The target is a DUF306 domain-containing protein from Spirosoma, possibly a single domain of it: MKTGIIAILAMMLCFGCEQAQDSPSTITDPQQLLGDWRLINPASSFKTTLSVGIDQPSGGTVSGIYSLKFTGDAAVNTYITTALLVNSATGSIDVSAITTTKVAGSPDAMLFEQSYYTKLKAATRYELTSPNTLRLYSGSSTSDRLIFEKLN

The starting binder is a nanobody (VHH) of 126 residues: QVQLVESGGGPVEAGGSLRLSCAASGRTLDNYHVAWFRQAPGKEREFLSVLFAGLTTPSIADSVKGRFTMSRDPAKITVYLQMNGLKPEDTAVYYCAAAPRGQLGSYYYTEEGYDWGQGTQVTVSS

Structure prediction before any mutation:
């Protein structure tokens, strides 16, 4: 019997309270992605957040592929997109086109926000380097990464 | 839009193997998700497998897992479907489908979002 992601989430929250060795790993349970995150790299005065939820479409035919909903605040606007977790063993993801509100802000905030959207849309891999640190990478470049910390 | 051409279909005896090919004219498929579907007479198109952009390990539908797999050639121009242990119920038209990275969403197993090839017939005799 296959258990739904929500049921797995409830059990996995207990595992998320334990700190193991500090060894980094790209092999992660998708449940550990769920929740609210704050962008810490690139650093800025603009609050930028990522909330990761489950987008559970019926009819999937392959176990191990998960549809996640990404929402949050960029520097000025709010946004929503879907990310397919296509291989949890390697942390491979596919991020869809991002839908945003269209509120104007300061030039610096708008530039930061557009840079954030560009990097988020380009993300192809994630890594949980600790229970509270999430990294998103684009392609082979490590200089275009986004780093988040879990919100307390 | 990408133009896809399948090849390698034909008759095969039950228990046999066949390898289908899918190529895009004049471009690589490394930034595309590539999928195989099939359609038996009188039935709806059935999802078989997908190889997501940037990956080398395919995702295979449970109905054919263990018998079918996918790969890309090193130049990433051609995508293959390897079919082993073929049965008469595998008789169908086999379609290659492709979508650019970021354009499939949650419904990768449906016809939405893909560009399609013309199909190649596979006929498995008992």
């Amino acid at each position: 019997m296959k258990t739904g992601i929500i049921a797995i989430l409830a059990m996995m929250l207990c595992f998320g309270c334990e700190q193991a060795q500090d060894s980094p790993s790209t092999i992660t349970d998708p449940q550990q992605l769920l929740g609210d995150w704050r962008l810490i790299n690139p650093a800025s005065s603009f609050k930028t957040t990522l909330s990761v939820g489950i987008d559970q479409p019926s009819g999937g035919t392959v176990s191990g592929i998960y549809s996640l909903k990404f929402t949050g605040d960029a520097a000025v606007n709010t946004y929503i997109t879907t990310a397919l977790l296509v291989n949890s063993a390697t942390g491979s993801i596919d991020v869809s086109a991002i839908t945003t509100t269209k509120v104007a802000g300061s030039p610096d905030a708008m530039l930061f926000e557009q840079s954030y959207y560009t990097k988020l849309k380009a993300a192809t891999r994630y890594e949980l380097t600790s229970p509270n640190t999430l990294r998103l990478y684009s392609g082979s470049s490590t200089s275009d990464r986004l780093i988040f910390e879990k919100l307390n | 839009q990408v133009q896809l051409v399948e090849s390698g279909g034909g008759p095969v005896e039950a228990g046999g193997s066949l390898r289908l090919s899918c190529a895009a004219s004049g471009r690589t498929l490394d930034n595309y998700h590539v999928a195989w579907f099939r359609q038996a007479p009188g039935k709806e198109r059935e999802f078989l497998s997908v190889l997501f952009a940037g990956l080398t390990t395919p995702s295979i539908a449970d109905s054919v897992k263990g018998r079918f797999t996918m790969s890309r050639d090193p130049a990433k121009i051609t995508v293959y479907l390897q079919m082993n242990g073929l049965k008469p119920e595998d008789t169908a038209v086999y379609y290659c489908a492709a979508a650019p990275r970021g354009q499939l969403g949650s419904y990768y197993y449906t016809e939405e979002g893909y560009d399609w090839g013309q199909g190649t017939q596979v006929t498995v005799s008992s």

The site combines a glycine-rich target loop, roughly P57 to I65, with strands bearing target S67, L84, V86, S92 and the acidic D94, and extends to target T124. At the start, the binder's CDR2 lies against target I65, V86 and S92, while CDR3 reaches both the loop and target D94. Below, residues belong to the binder unless marked as the target's. All structures and changes in binding are computed, not measured.

## Variant 1: Q103R

Q103, in CDR3, only grazes target D94. Upon Q103R, the complex is predicted to form about as readily, so the starting design remains the incumbent.

R103 finds no lasting partner, although nearby R101 gains a salt bridge with target D94. The added charge seems poorly placed to contribute.

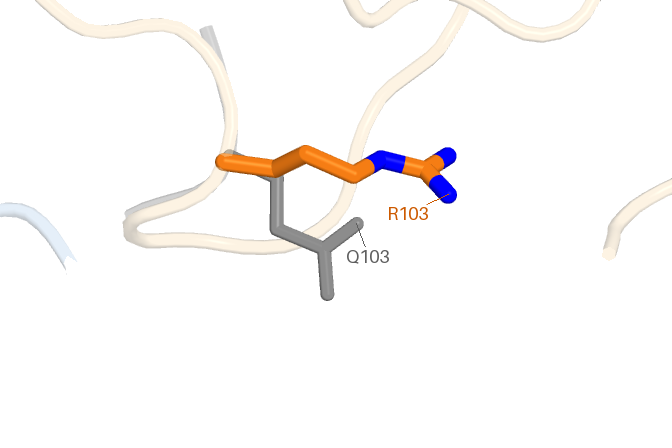
Q103R, with the old side chain in gray and the new in orange; target residues, blue in close-ups, are too distant to be drawn here. Only one of the repeated predictions is pictured each time, with dashes for its possible hydrogen bonds; some don't hold up in repeat predictions, and the text doesn't count them.

## Variant 2: R101Y/Y107R

Both edits are in CDR3, where R101 rests against target T124 and Y107 has no stable target contact. R101Y/Y107R is predicted to impair binding severely and is dropped.

The variant cannot be placed reliably on the target. Removing the positive charge near target D94 may be responsible, but Y107 could also matter by supporting the shape of CDR3.

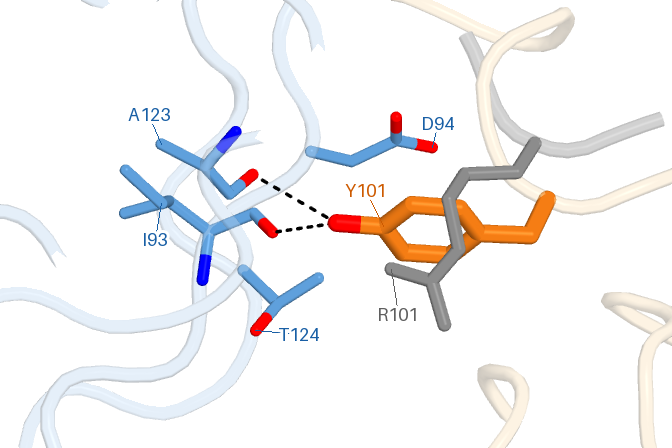
R101Y beside target I93, D94, A123 and T124.

## Variant 3: R101V/Y109R

R101 touches target T124, and Y109, further along CDR3, lies against target G59 and G60. For the R101V/Y109R variant, predicted affinity falls far below the incumbent's.

No dependable model of the complex emerges. Valine has neither arginine's reach nor its charge, and R109 takes an aromatic ring away from the target loop, so either edit could be the cause.

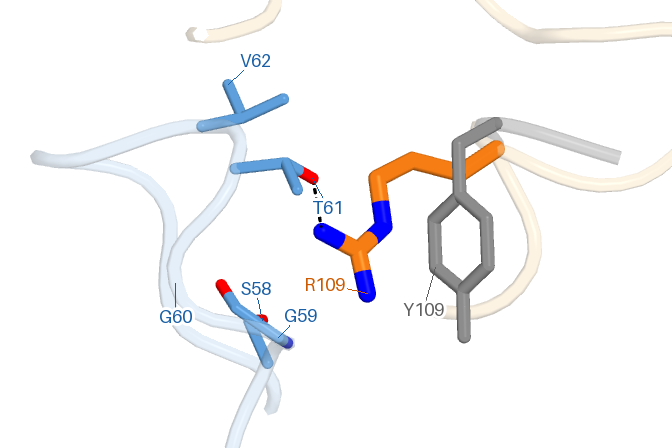
Y109R beside the target loop from S58 to V62.

## Variant 4: S106W

S106, in CDR3, hydrogen-bonds to target D55 and S67. Upon S106W, the complex is predicted to form more readily, and this variant becomes the incumbent.

W106 gives up those bonds and lies against target Q56, P57, S58, T61, I65, Y66, S67 and L84. The large indole probably fills space between loop and strands that serine leaves open, burying enough surface to repay the lost polar contacts.

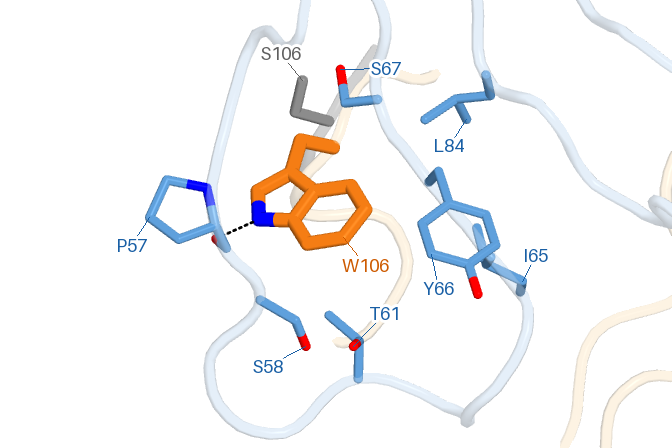
S106W among target P57, S58, T61, I65, Y66, S67 and L84.

## Variant 5: R101K/Y109H

In the new incumbent, R101 forms a salt bridge with target D94 and touches target T124, while Y109 rests on target T61. R101K/Y109H is expected to impair binding and is not kept.

K101 retains the salt bridge and hydrogen-bonds to the backbone of target A123. H109 meets target G59 and G60, bonding to the latter's backbone, and Y108 bonds to the backbone of target G59. However, W106 loses target I65, Y66 and S67. The new hydrogen bonds may not make up for a less buried tryptophan.

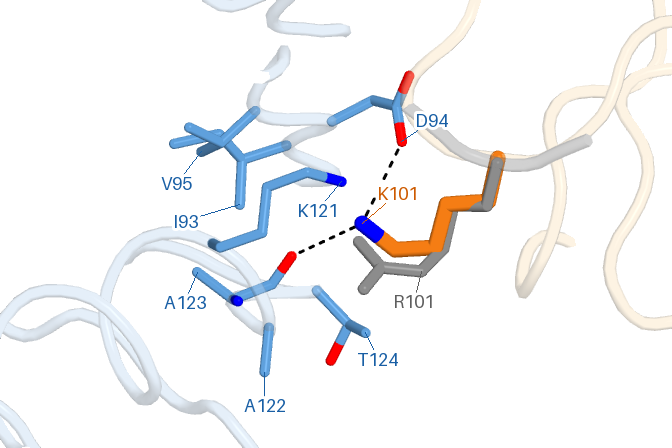
R101K near target I93 to V95 and K121 to T124.

## Variant 6: F52L/Y109Q

F52, in CDR2, covers target I65 and V86, and Y109 touches target T61. For the F52L/Y109Q variant, modelled affinity falls relative to the incumbent, which stays.

L52 keeps the phenylalanine's partners and adds target L84, Q109 moves to target V62, and S59 gains target I65. W106 parts from target Q56, I65 and Y66, again suggesting a cost to unsettling the tryptophan, though the two edits cannot be separated.

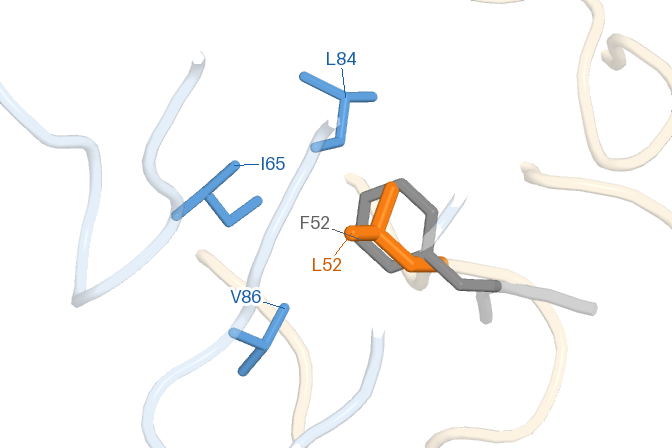
F52L against target I65, L84 and V86.

## Variant 7: F52L/G102L

F52 sits on target I65 and V86, while the backbone of G102, in CDR3, hydrogen-bonds to target D94. Upon F52L/G102L, the complex is expected to form far less readily, and the pair is discarded.

The binder's position becomes uncertain. Glycine permits close approach and unusual backbone angles, so leucine may crowd the target or distort CDR3. F52L may add to the loss.

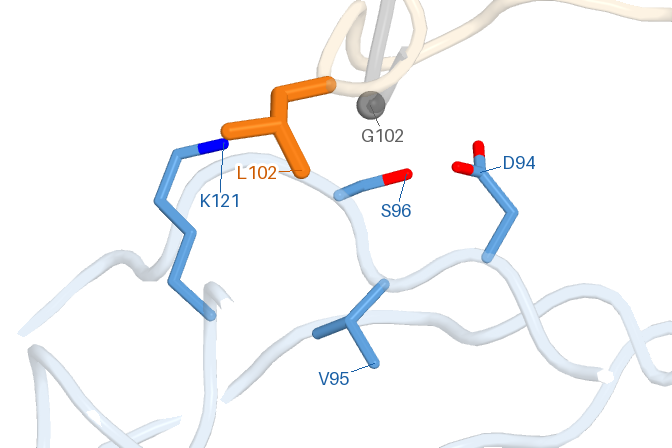
G102L, laid onto the earlier design's pose, near target D94, V95, S96 and K121.

## Variant 8: L55V/R101K

L55, in CDR2, touches target V86 and S92; R101 pairs with target D94 and leans on target T124. L55V/R101K is predicted to improve binding, and both edits join S106W in the incumbent.

V55 keeps only target S92. K101 holds the salt bridge, touches target A122 and hydrogen-bonds to the backbones of target K121 and A123. Elsewhere, F52 gains target L84 and D94, and framework D62 bonds to target S63, while H33's packing and G102's backbone bond with target D94 are lost. Lysine's compact charged tip plausibly suits the carbonyls at the end of the target helix. Still, R101K is also part of the unfavorable variant 5, so the gain can be assigned only to the pair.

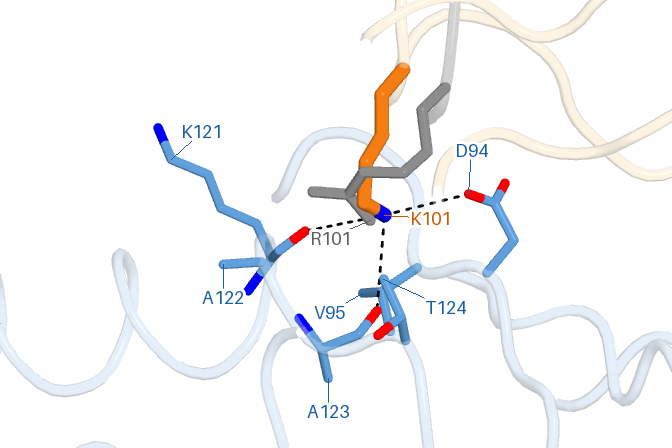
R101K with target D94, V95 and K121 to T124.

## Variant 9: P58A/Y109H

P58, in CDR2, has no consistent target partner, and Y109 lies on target T61. For the P58A/Y109H variant, computed affinity falls steeply, leaving the incumbent in place.

There is no trustworthy arrangement from which to read contacts. Losing proline could loosen CDR2, and the smaller histidine could fit the target loop less well.

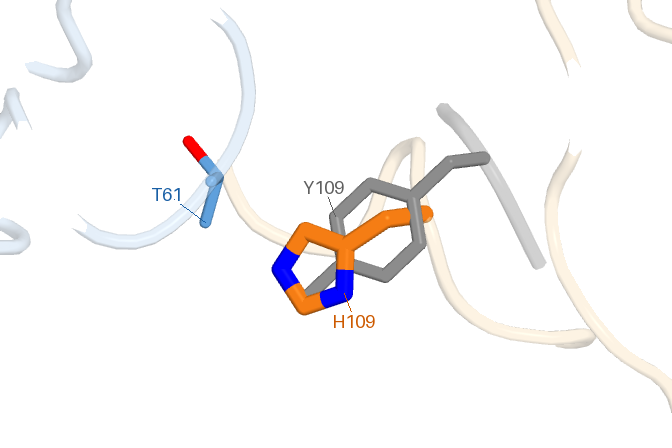
Y109H next to target T61.

## Variant 10: Q103E/Y109H

Q103 makes no lasting target contact in the incumbent, whereas Y109 meets target T61. Upon Q103E/Y109H, the complex is predicted to form much less readily, and the incumbent stands.

E103 also lacks a partner, and H109 only brushes target T61. H33 regains packing against target D94, but F52 loses that residue, D62 loses its bond to target S63, and K101 leaves target A122. A looser hold on the loop may contribute, as may negative charge near target D94.

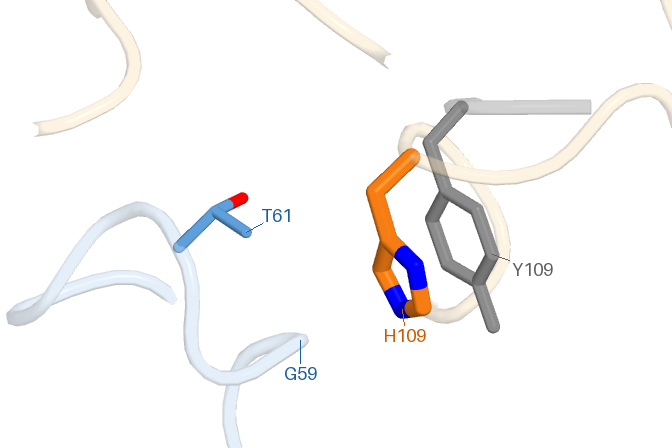
Y109H with target G59 and T61.

## Variant 11: D30E/Y109H

D30, in CDR1, has no steady partner on the target; Y109 contacts target T61. D30E/Y109H is expected to weaken binding greatly and is set aside.

E30 remains unengaged, and H109 shifts to target G59 and G60. H33's packing and G102's bond with target D94 return, but F52, V55 and S59 lose target D94, S92 and V62, respectively. This suggests a shift that costs CDR2 some of its grip.

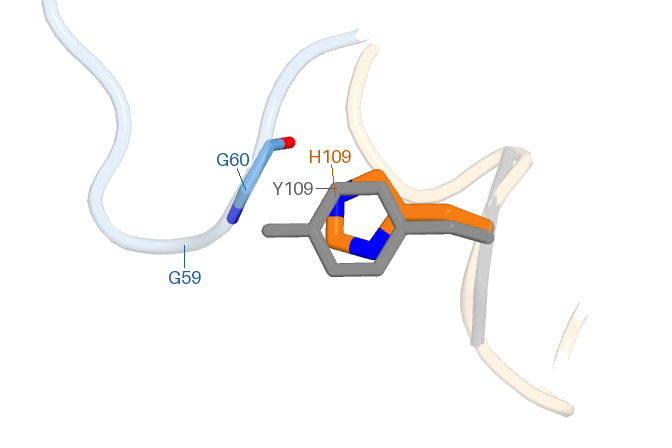
Y109H near target G59 and G60, with the old binder laid onto the new pose.

## Variant 12: Y109H

Here the only edit is to Y109, whose ring rests on target T61. For the Y109H variant, predicted affinity falls far below that of the incumbent, which is retained.

The model settles on no convincing complex. Y109H alone is thus enough for a large predicted loss in this background, and could account for variants 9 to 11 without their other edits. Tyrosine's larger ring may help steady the target loop in this setting.

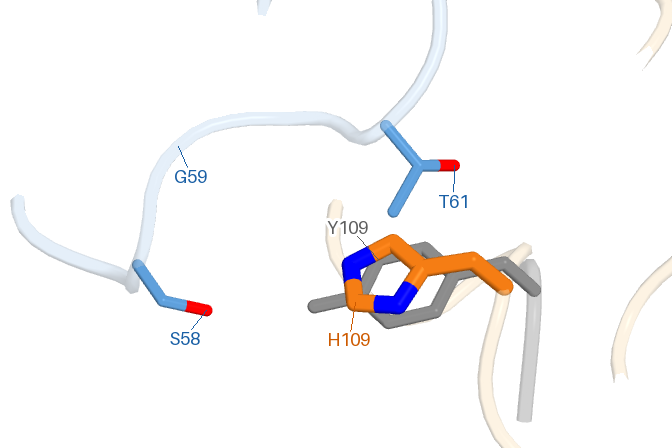
Y109H beside target S58, G59 and T61.

## Variant 13: K101P

K101 pairs with target D94, bonds to the backbones of target K121 and A123, and touches target A122. Upon K101P, the complex is expected to form far less readily, so lysine stays.

No reliable placement is found. Proline can supply neither the charge nor the hydrogen bonds, and it restricts the backbone. The result fits a need for a long cationic side chain, although a bent CDR3 could also contribute.

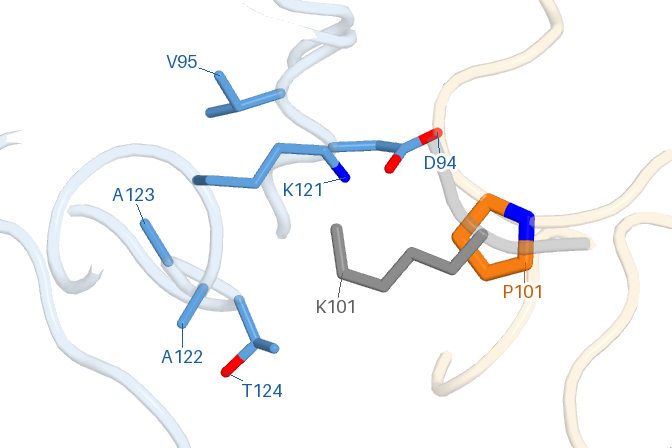
K101P facing target D94, V95 and K121 to T124.

## Variant 14: F52W/Y108H

F52 contacts target L84, V86 and D94. Y108, in CDR3, lies against target V62 and I65 and hydrogen-bonds to the former's backbone. F52W/Y108H is predicted to impair binding badly, and neither edit is kept.

The modelled complex is too uncertain to interpret. Tryptophan may be too bulky against the strands, or histidine too small and polar for the loop's aliphatic side chains.

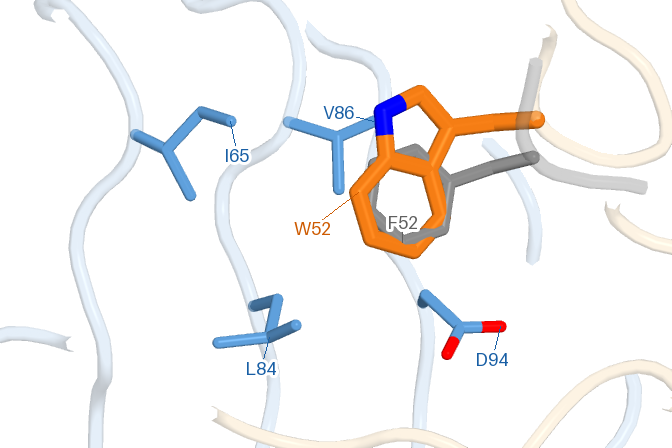
F52W with target I65, L84, V86 and D94.

## Variant 15: H33Q/Y109H

H33, in CDR1, hydrogen-bonds to target D94, and Y109 sits on target T61. For the H33Q/Y109H variant, predicted affinity rises relative to the incumbent, and both edits are carried forward.

Q33 hardly reaches target D94. H109 keeps target T61 and hydrogen-bonds to the backbone of target G59. W106 loses target Y66 but gains target P57 and a bond to the backbone of target S58. Since Y109H alone is strongly disfavored in the same background, H33Q evidently changes how it is accommodated. Releasing the bond to target D94 may let CDR3 settle against the loop, but the contacts do not establish this, and H33Q is untested with Y109.

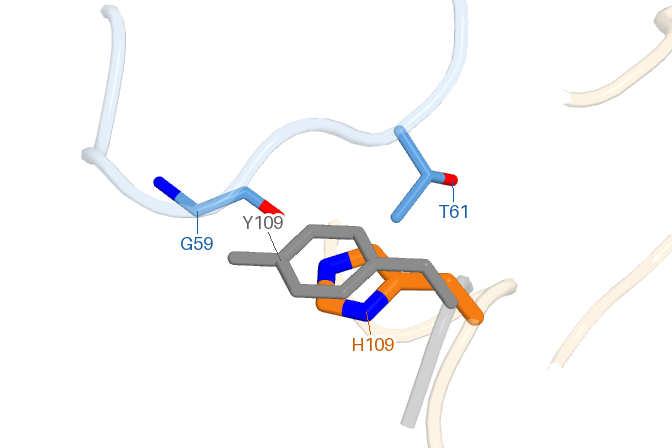
Y109H alongside target G59 and T61.

## Variant 16: T57R/Y108I

T57, in CDR2, skims target N87 and T90, while Y108 covers target V62, I65 and L84. Upon T57R/Y108I, the complex is predicted to form much less readily, and the incumbent is unchanged.

The binder has no well-defined position. Branched isoleucine may fail to span the patch that tyrosine covers, or arginine may fit poorly at the rim.

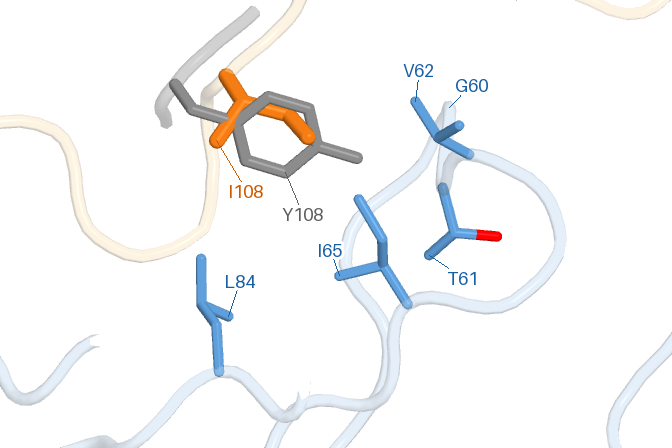
Y108I near target G60, T61, V62, I65 and L84.

## Variant 17: G105K/W106L

G105, in CDR3, lightly touches target L84 and S96. W106 contacts target P57, G60, I65, S67 and L84 and bonds to the backbone of target S58. G105K/W106L is expected to impair binding severely and is dropped.

K105 reaches target T82 and S96, and G102's backbone bonds to target S96, but L106 touches only target Q56, S67 and L84. D62 loses its bonds to the backbones of target T61 and S63, and K101 leaves target A122. Leucine lacks the indole's breadth and hydrogen-bond donor, which likely loosens the hold on the loop, though G105K may share the blame.

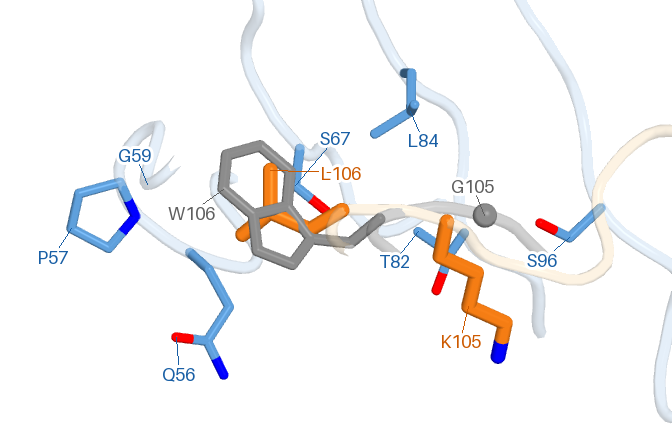
G105K/W106L among target Q56, P57, G59, S67, T82, L84 and S96.

## The final design

The overall best is variant 15, carrying H33Q/L55V/R101K/S106W/Y109H: QVQLVESGGGPVEAGGSLRLSCAASGRTLDNYQVAWFRQAPGKEREFLSVLFAGVTTPSIADSVKGRFTMSRDPAKITVYLQMNGLKPEDTAVYYCAAAPKGQLGWYYHTEEGYDWGQGTQVTVSS

Its predicted binding is far better than the starting design's, and its interface is modelled with confidence.

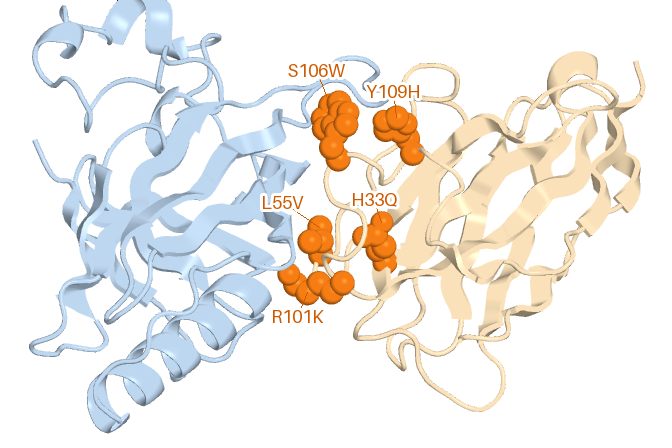
The final complex, with the target pale blue, the binder pale orange and side chains that differ from the start as orange spheres.

## What this target wants

The predictions favor a large aromatic at binder position 106, between the target's glycine-rich loop and its strands; S106W is the only edit that gives a gain by itself. They also favor a long cation at 101, where lysine pairs with target D94 and bonds to the backbones of target K121 and A123. The rings of F52 and Y108 cover the hydrophobic patch of target V62, I65, L84 and V86. Around these, V55 meets target S92, F47 and S59 lie against target V62, and D62 hydrogen-bonds to target T61 and S63.

The predictions disfavor uncharged residues at 101. Variants that replace F52, W106 or Y108, or add bulk at G102 or G105, also fare poorly, though those edits are seen only in pairs. Position 109 depends on context: the predictions favor tyrosine while H33 is present, and histidine only together with Q33.